A nanobody against a putative gamma-glutamylcyclotransferase

The starting design is a nanobody set against two helical stretches of a putative gamma-glutamylcyclotransferase from a Betaproteobacteria bacterium. Every structure and binding effect described here is computed, not measured.

Target sequence: MIVDQSETGGRINVFTYGSLMLSFVFQRVAGRCPESIEAILDDWRRVRVDNETFPAAVPADGERVRGILWLGLSAHEIARLDQFEGEHYRRVTVRVRDFSGEDYAAEVYQWSRTDGLINEPWDIDWFKTVGIKDFSSKYL

Starting nanobody: EVQLVESGGGVVQPGGSLRLSCVASRILSDDQLMAWYRQTPGNQRDWLATIIDPDLKFYADSVKGRFTVSRDNAKNTVYLQMNSLRPEDTALYYCRDEITEYWGQGTLVTVSS

Structure prediction before any mutation:
């Protein structure tokens, strides 16, 4: 297990915007299903990844992404997420807000390549109804 | 709108079995994403099992090998077969339609001598 700090001194929040928004996916990957709330990440966009069912997110002024904020992960759980997301994503620190306007520090997985994206919005309802079977068979 | 009604909960001794049912208000199909969760007082709802189709099912480690999720689309029903029950399985059990995000009302399972 690799942590992004020398000590696991605090709990980390993770904002998810794709497959990890689903509780069974999150628990399968992280080993636990932590408390979660709905949240918004401002100044980012969520788009399709070429030839994949899951999305990517990148900074984009004036746009926003609705997702799930998972609360209080341990360093070990973060390491499992890092390994699951792999080399095409890098974890960065952002601010997200809940629907009441409360602000949270969180980690998000940003697309790390210069290519591979289709400039089209990724649709969670399509994923839940169409993409989920292939995704689950391949990655879970 | 989907409304979900769980049933089959009750009191059972350790090592016993129960089958929970979740009846949906509309016809289920093989492409509906249905799940079971449970909740103890003061804690979040814990994911237990998800069924995507008859051949694609996922379970939490705590219940793998003891619980089986299945469904009967002709009866608009999702089942959770619970075997080898333990005191720590005592909880309120919920089904959820993950697509519409509706929850049922829950059915109580108590595992006690």
């Amino acid at each position: 297990m690799i942590v992004d700090q020398s000590e696991t001194g605090g709990r980390i929040n993770v904002f998810t915007y794709g497959s990890l928004m689903l509780s069974f996916v999150f628990q399968r990957v992280a080993g636990r299903c932590p408390e979660s709330i709905e949240a918004i990440l401002d100044d980012w966009r969520r788009v399709r990844v070429d030839n994949e069912t899951f999305p990517a997110a990148v900074p984009a002024d004036g746009e926003r992404v609705r997702g799930i904020l998972w609360l209080g992960l341990s360093a070990h759980e973060i390491a499992r997420l890092d390994q699951f997301e792999g080399e095409h994503y890098r974890r960065v620190t952002v601010r997200v807000r809940d629907f009441s306007g409360e602000d949270y520090a969180a980690e998000v997985y940003q697309w790390s390549r210069t290519d591979g994206l289709i400039n089209e919005p990724w649709d969670i309802d399509w994923f839940k109804t169409v993409g989920i079977k292939d995704f689950s068979s391949k990655y879970l | 709108e989907v409304q979900l009604v769980e049933s089959g909960g009750g009191v059972v001794q350790p090592g016993g079995s129960l089958r929970l049912s979740c009846v949906a208000s509309r016809i289920l199909s093989d492409d509906q994403l249905m799940a079971w969760y449970r909740q103890t007082p003061g804690n979040q709802r814990d994911w237990l099992a998800t069924i995507i189709d008859p051949d694609l099912k996922f379970y939490a480690d705590s219940v793998k090998g003891r619980f089986t999720v299945s469904r009967d689309n002709a009866k608009n029903t999702v089942y959770l077969q619970m075997n080898s029950l333990r005191p720590e399985d005592t909880a309120l059990y919920y089904c959820r339609d993950e697509i519409t995000e509706y929850w049922g009302q829950g059915t109580l399972v108590t595992v006690s001598s």

Numbering runs sequentially along each chain rather than by an antibody scheme. The binder's Leu33, Trp47, Thr50 and Phe58 gather around target Phe24. CDR2 meets target Lys133 and CDR3 meets target Lys128, each forming a salt bridge. This design is the first running best, and all mutations are in the binder.

Trial 1 changes isoleucine 52 to phenylalanine and leucine 56 to tryptophan, both CDR2 residues resting on target Lys133. The binder with this pair is predicted to roughly match the running best, which stays. Both rings reach target Ile132 as well, but binder Phe58 loses target Ser136 and Leu140, so gains and losses may cancel.

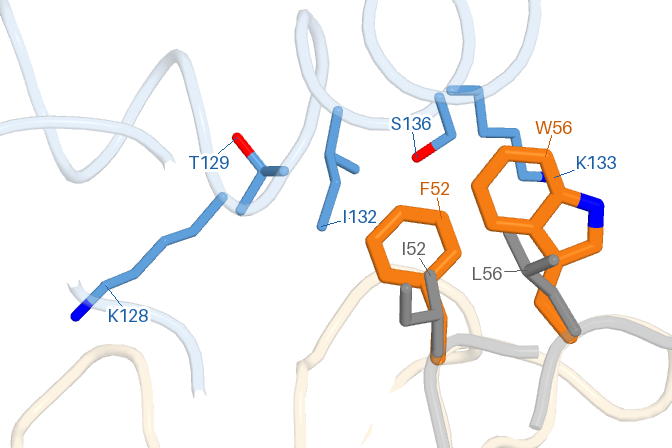
Isoleucine 52 to phenylalanine and leucine 56 to tryptophan near target Ile132 and Lys133, with the old binder laid onto the new pose, old side chains gray, new ones orange and target residues blue. Throughout, dashed lines are the polar contacts of just the one model drawn; the text goes by what most predictions agree on, which may be fewer bonds.

Trial 2 changes leucine 33 to isoleucine, threonine 50 to serine, isoleucine 52 to threonine and glutamate 98 to aspartate. The first two original residues touch target Phe24, the third touches Lys133, and the backbone of the fourth hydrogen-bonds to Lys128. The model estimates that the set greatly diminishes binding. No reliable pose emerges, and no single mutation can be blamed.

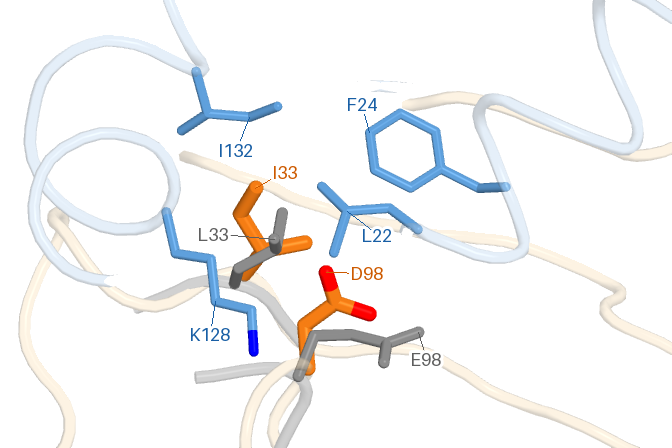
Leucine 33 to isoleucine and glutamate 98 to aspartate, laid onto the earlier pose near target Phe24 and Lys128.

Trial 3 changes only glutamate 98 to alanine, at the CDR3 position whose backbone bonds to target Lys128. The predicted verdict is severe impairment, and the binder cannot be placed with confidence. Alanine keeps the backbone, so that bond alone does not explain the result; the glutamate side chain may support the loop's shape or complement the nearby positive charge.

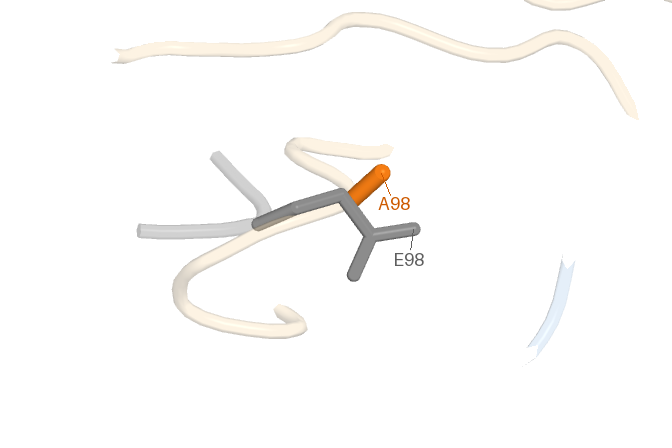
Glutamate 98 to alanine, with no target residue near enough to draw.

Trial 4 changes leucine 33 to tryptophan, against target Phe24, and leucine 56 to isoleucine, against target Lys133. This binder is predicted to fall far below the running best. Its pose is uncertain, leaving open whether the bulkier ring or the shifted branch is responsible.

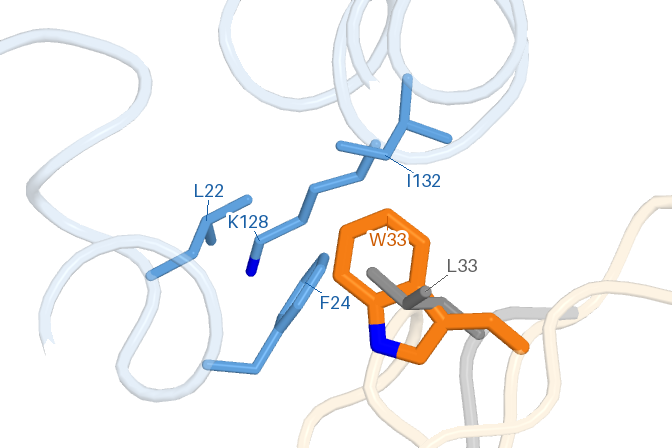
Leucine 33 to tryptophan near target Leu22, Phe24, Lys128 and Ile132.

Trial 5 changes isoleucine 52 to glutamine, putting a polar side chain where the binder leans on target Lys133. The model estimates little change in binding, and the running best stands. Gln52 hydrogen-bonds to the backbone of target Thr129, while binder Leu56 loses Lys133. With the phenylalanine result, this suggests that position 52 tolerates quite different chemistries.

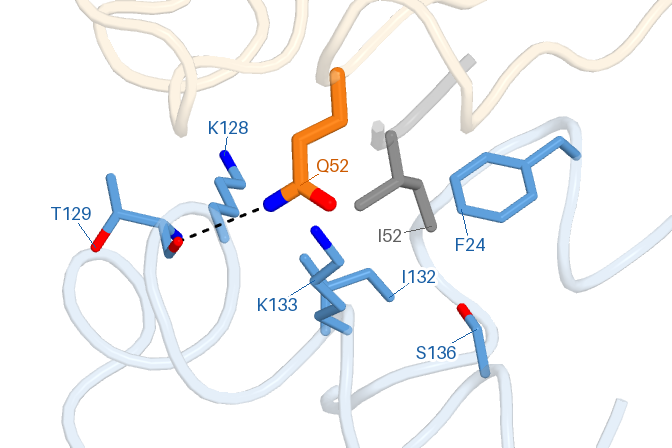
Isoleucine 52 to glutamine near target Thr129, Ile132 and Lys133.

Trial 6 changes leucine 33 to tryptophan by itself, where CDR1 meets target Phe24. The computed verdict is a large impairment, again without a dependable pose. Tryptophan could therefore account for trial 4 on its own, probably because its double ring is too large for the space beside Phe24.

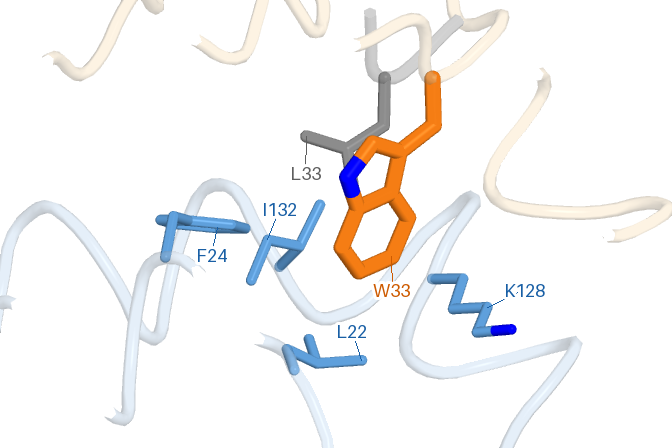
Leucine 33 to tryptophan alone, beside target Phe24 and Ile132.

Trial 7 changes glutamine 32 to tyrosine, at a CDR1 position with no lasting target contact. This binder is predicted to outbind the running best and replaces it. Tyr32 makes no lasting contact either, though binder Ile52 takes over from Leu33 against target Phe24 and binder Trp47 reaches target Ser23. The effect may be indirect, through the shape of CDR1.

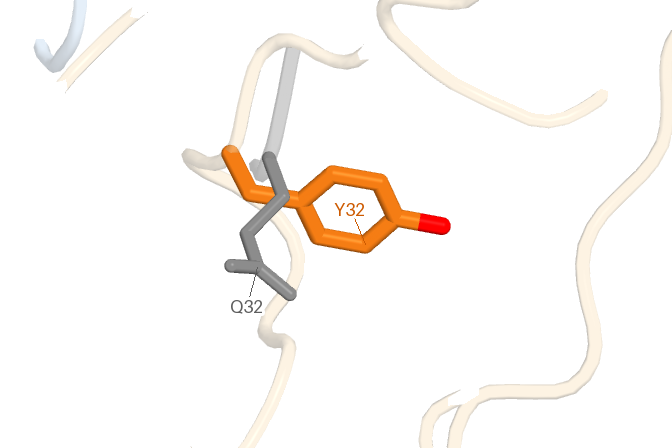
Glutamine 32 to tyrosine, with no target residue close enough to show.

Trial 8 changes aspartate 30 to serine, proline 54 to glycine, aspartate 55 to threonine and phenylalanine 58 to leucine. Of the original residues, only Phe58 consistently touches the target, at Phe24, Arg28, Ser136 and Leu140. The model estimates a large boost in binding, and all four are carried forward. Thr55 hydrogen-bonds to target Lys133, and Leu58 keeps just the hydrophobic partners, Phe24 and Leu140. Binder Tyr32 now reaches target Thr129, Leu33 returns to Phe24, and Asp46 bonds to Gln27. A smaller residue at 58 and a more flexible CDR2 may seat the binder better, but the credit belongs to the group.

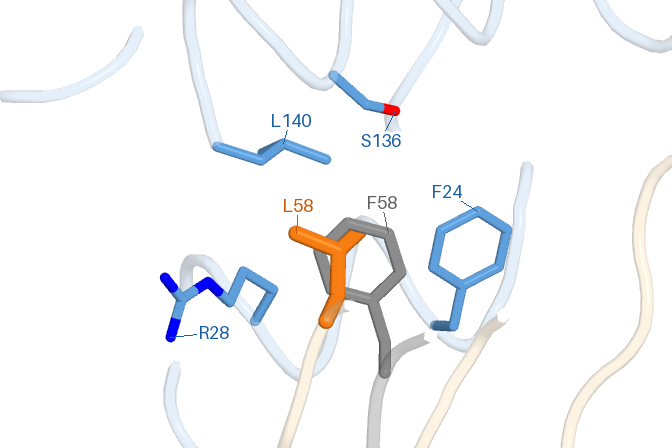
Phenylalanine 58 to leucine among target Phe24, Arg28, Ser136 and Leu140.

Trial 9 changes aspartate 31 to isoleucine, tyrosine 32 to isoleucine, leucine 58 to phenylalanine and isoleucine 99 to leucine. Asp31 has no regular partner; Tyr32 touches target Thr129, Leu58 touches Phe24 and Leu140, and Ile99 touches Lys128 and Thr129. The predicted verdict is heavy impairment. Phe58 regains target Ser136, but Leu99 slips from Lys128 toward Asp125, and binder Asp46 and Trp47 lose their hydrogen bonds to target Gln27. The binder seems to shift at the expense of its polar contacts.

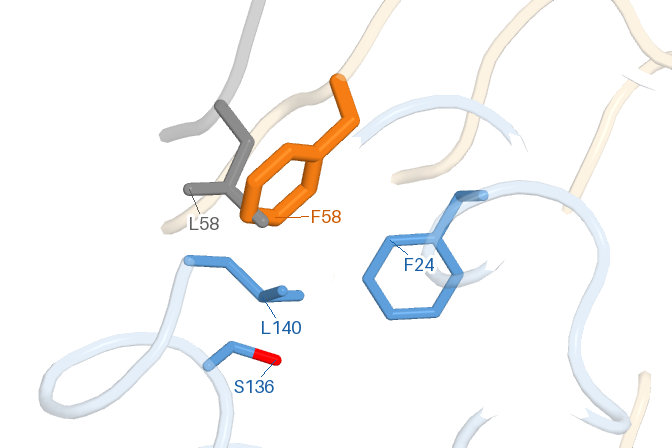
Leucine 58 to phenylalanine beside target Phe24, Ser136 and Leu140.

Trial 10 changes tyrosine 32 to alanine, threonine 55 to serine, isoleucine 99 to leucine and glutamate 101 to asparagine. The original residues engage target Lys128, Thr129 and Lys133. This binder is predicted to underperform the running best by a wide margin. Ala32 and Ser55 lose touch with the target, Leu99 lacks the backbone bond to Lys128, and neutral Asn101 cannot form Glu101's salt bridge with that lysine. The grip on this helix probably weakens at several points together.

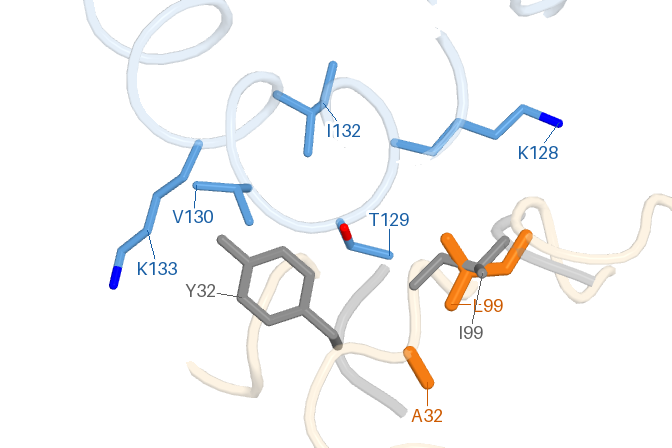
Isoleucine 99 to leucine and tyrosine 32 to alanine near target Lys128, Thr129 and Lys133.

Trial 11 changes tyrosine 32 to threonine, isoleucine 52 to valine, threonine 55 to serine and isoleucine 99 to leucine. The original residues line target Lys128, Thr129, Ile132 and Lys133. The model estimates sharply diminished binding. Thr32 and Ser55 fall out of contact, Val52 no longer reaches Ile132, and Leu99 again lacks the backbone bond. Even with Glu101 retained, these mostly smaller side chains appear to cover the helix poorly.

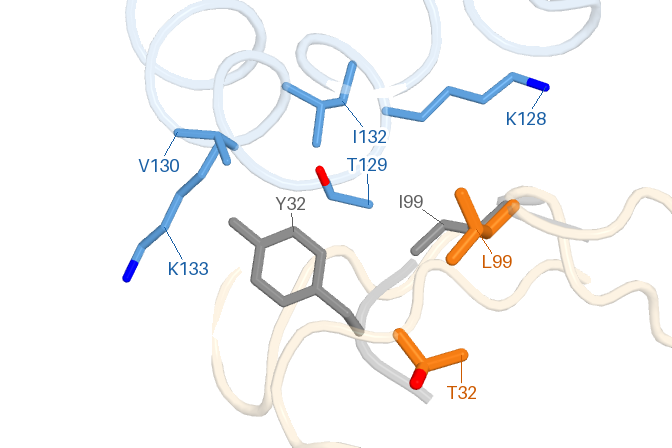
Isoleucine 99 to leucine and tyrosine 32 to threonine near target Lys128, Thr129 and Ile132.

Trial 12 changes glutamate 98 to tyrosine, at a position that now lies against target Phe24. The computed verdict is a steep loss of binding. Tyr98 adds packing with target Leu22 and hydrogen bonds to Ser23, yet neighboring binder Ile99 loses its backbone bond to target Lys128. As with alanine, the glutamate's charge or its support of CDR3 may be what is missed, and extra contacts do not compensate.

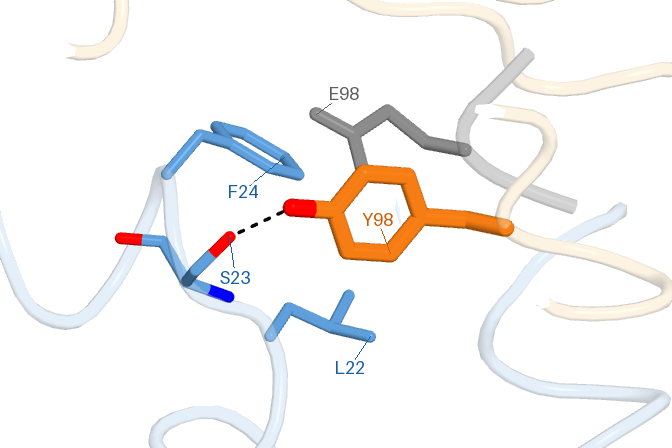
Glutamate 98 to tyrosine beside target Leu22, Ser23 and Phe24.

Trial 13 changes aspartate 31 to isoleucine and arginine 96 to threonine. Asp31 has no regular partner, and Arg96, at the base of CDR3, only grazes target Ser23. The binder with both is predicted to outbind the running best, and both are kept. Neither new residue holds a target contact, but in the binder's framework Arg45 gains target Ser23 and Cys33, and Gln44 gains Pro34. Removing the long arginine may let the framework approach, although the two mutations are not separated.

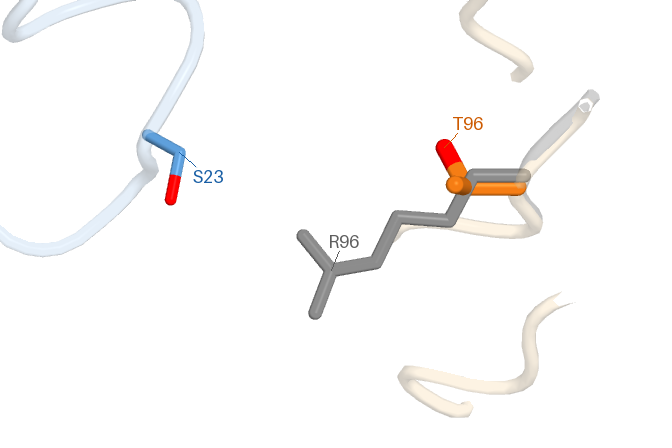
Arginine 96 to threonine near target Ser23.

Trial 14 changes isoleucine 99 to asparagine, where CDR3 rests on target Lys128 and Thr129. The model estimates that this diminishes binding. Asn99 keeps the packing and backbone bond with Lys128 but loses Thr129. Since the leucine variants keep Thr129 and lose the bond, isoleucine's branched, nonpolar shape may be what allows both.

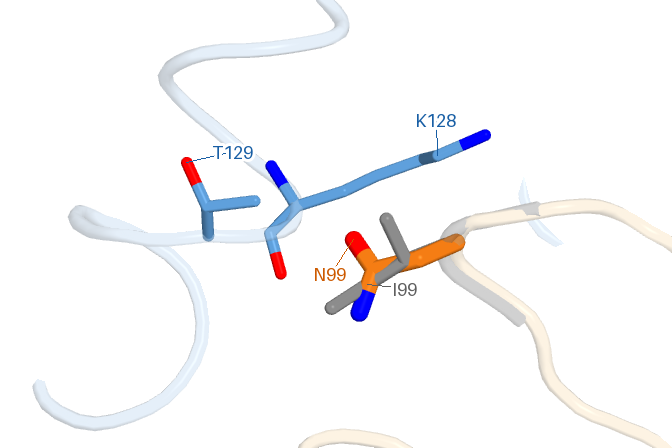
Isoleucine 99 to asparagine beside target Lys128 and Thr129.

Trial 15 changes leucine 58 to tyrosine, between target Phe24 and Leu140. The predicted verdict is a major impairment. Tyr58 keeps Phe24 but loses Leu140, and binder Tyr32, Leu33 and Tyr37 each give up a target contact. A ring here seems to displace the binder, consistent with both comparisons involving phenylalanine.

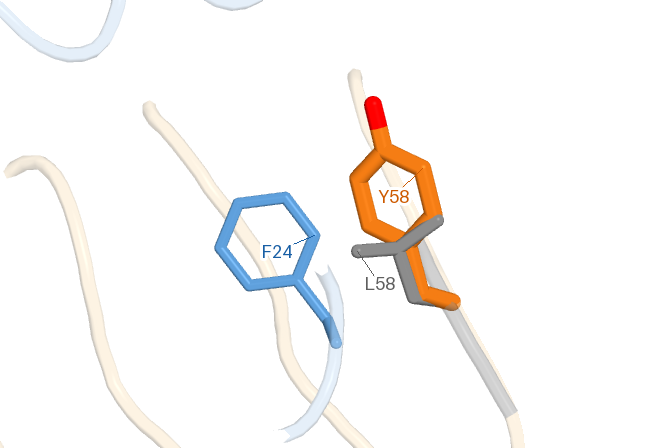
Leucine 58 to tyrosine beside target Phe24, with the old binder laid onto the new pose.

Trial 16 changes tyrosine 32 to proline, threonine 55 to asparagine, leucine 56 to isoleucine and glutamate 98 to glycine. Tyr32 touches target Thr129, Thr55 bonds to Lys133, Leu56 spans Lys133, Ser136 and Ser137, and Glu98 meets Phe24 and Lys128. This binder is predicted to trail the running best badly. Pro32 keeps Thr129, but Asn55 loses its partner, Ile56 retains only Lys133, and Gly98 merely brushes Lys128. Losing Glu98 may suffice, though the other mutations could contribute.

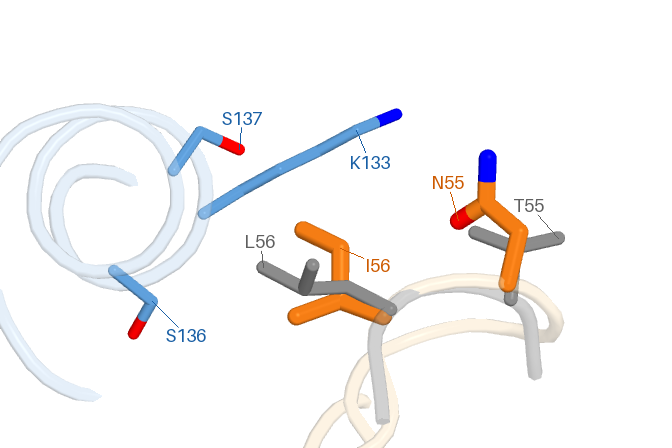
Leucine 56 to isoleucine and threonine 55 to asparagine near target Lys133, Ser136 and Ser137.

The best design overall comes from trial 13 and carries Ser30, Ile31, Tyr32, Gly54, Thr55, Leu58 and Thr96. It is predicted to bind far better than the start, with a confidently modelled interface.

Final nanobody: EVQLVESGGGVVQPGGSLRLSCVASRILSSIYLMAWYRQTPGNQRDWLATIIDGTLKLYADSVKGRFTVSRDNAKNTVYLQMNSLRPEDTALYYCTDEITEYWGQGTLVTVSS

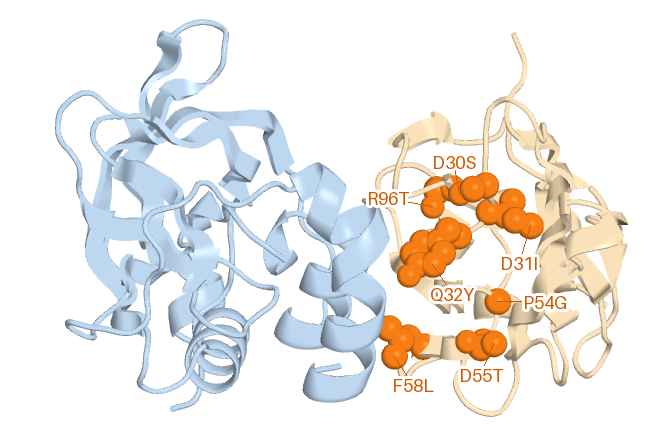
The final complex, with the target pale blue, the binder pale orange and side chains that differ from the start as orange spheres.

The predictions favor a binder that surrounds target Phe24 with Trp47, Thr50 and medium-sized aliphatic side chains, leucine at both 33 and 58. Along the target helix bearing Lys128 and Lys133, they favor tyrosine at binder position 32, isoleucine at 99 and glutamate at 98, while 52 is more tolerant. The best design also pairs those lysines with acidic Glu101 and Asp53, offers Thr55 as a hydrogen-bond partner, and uses its framework to meet target Ser23 and Gln27, though these features are not tested singly. The predictions argue against tryptophan at 33, tyrosine and probably phenylalanine at 58, asparagine at 99, and replacing Glu98, even with a residue that touches more of the target.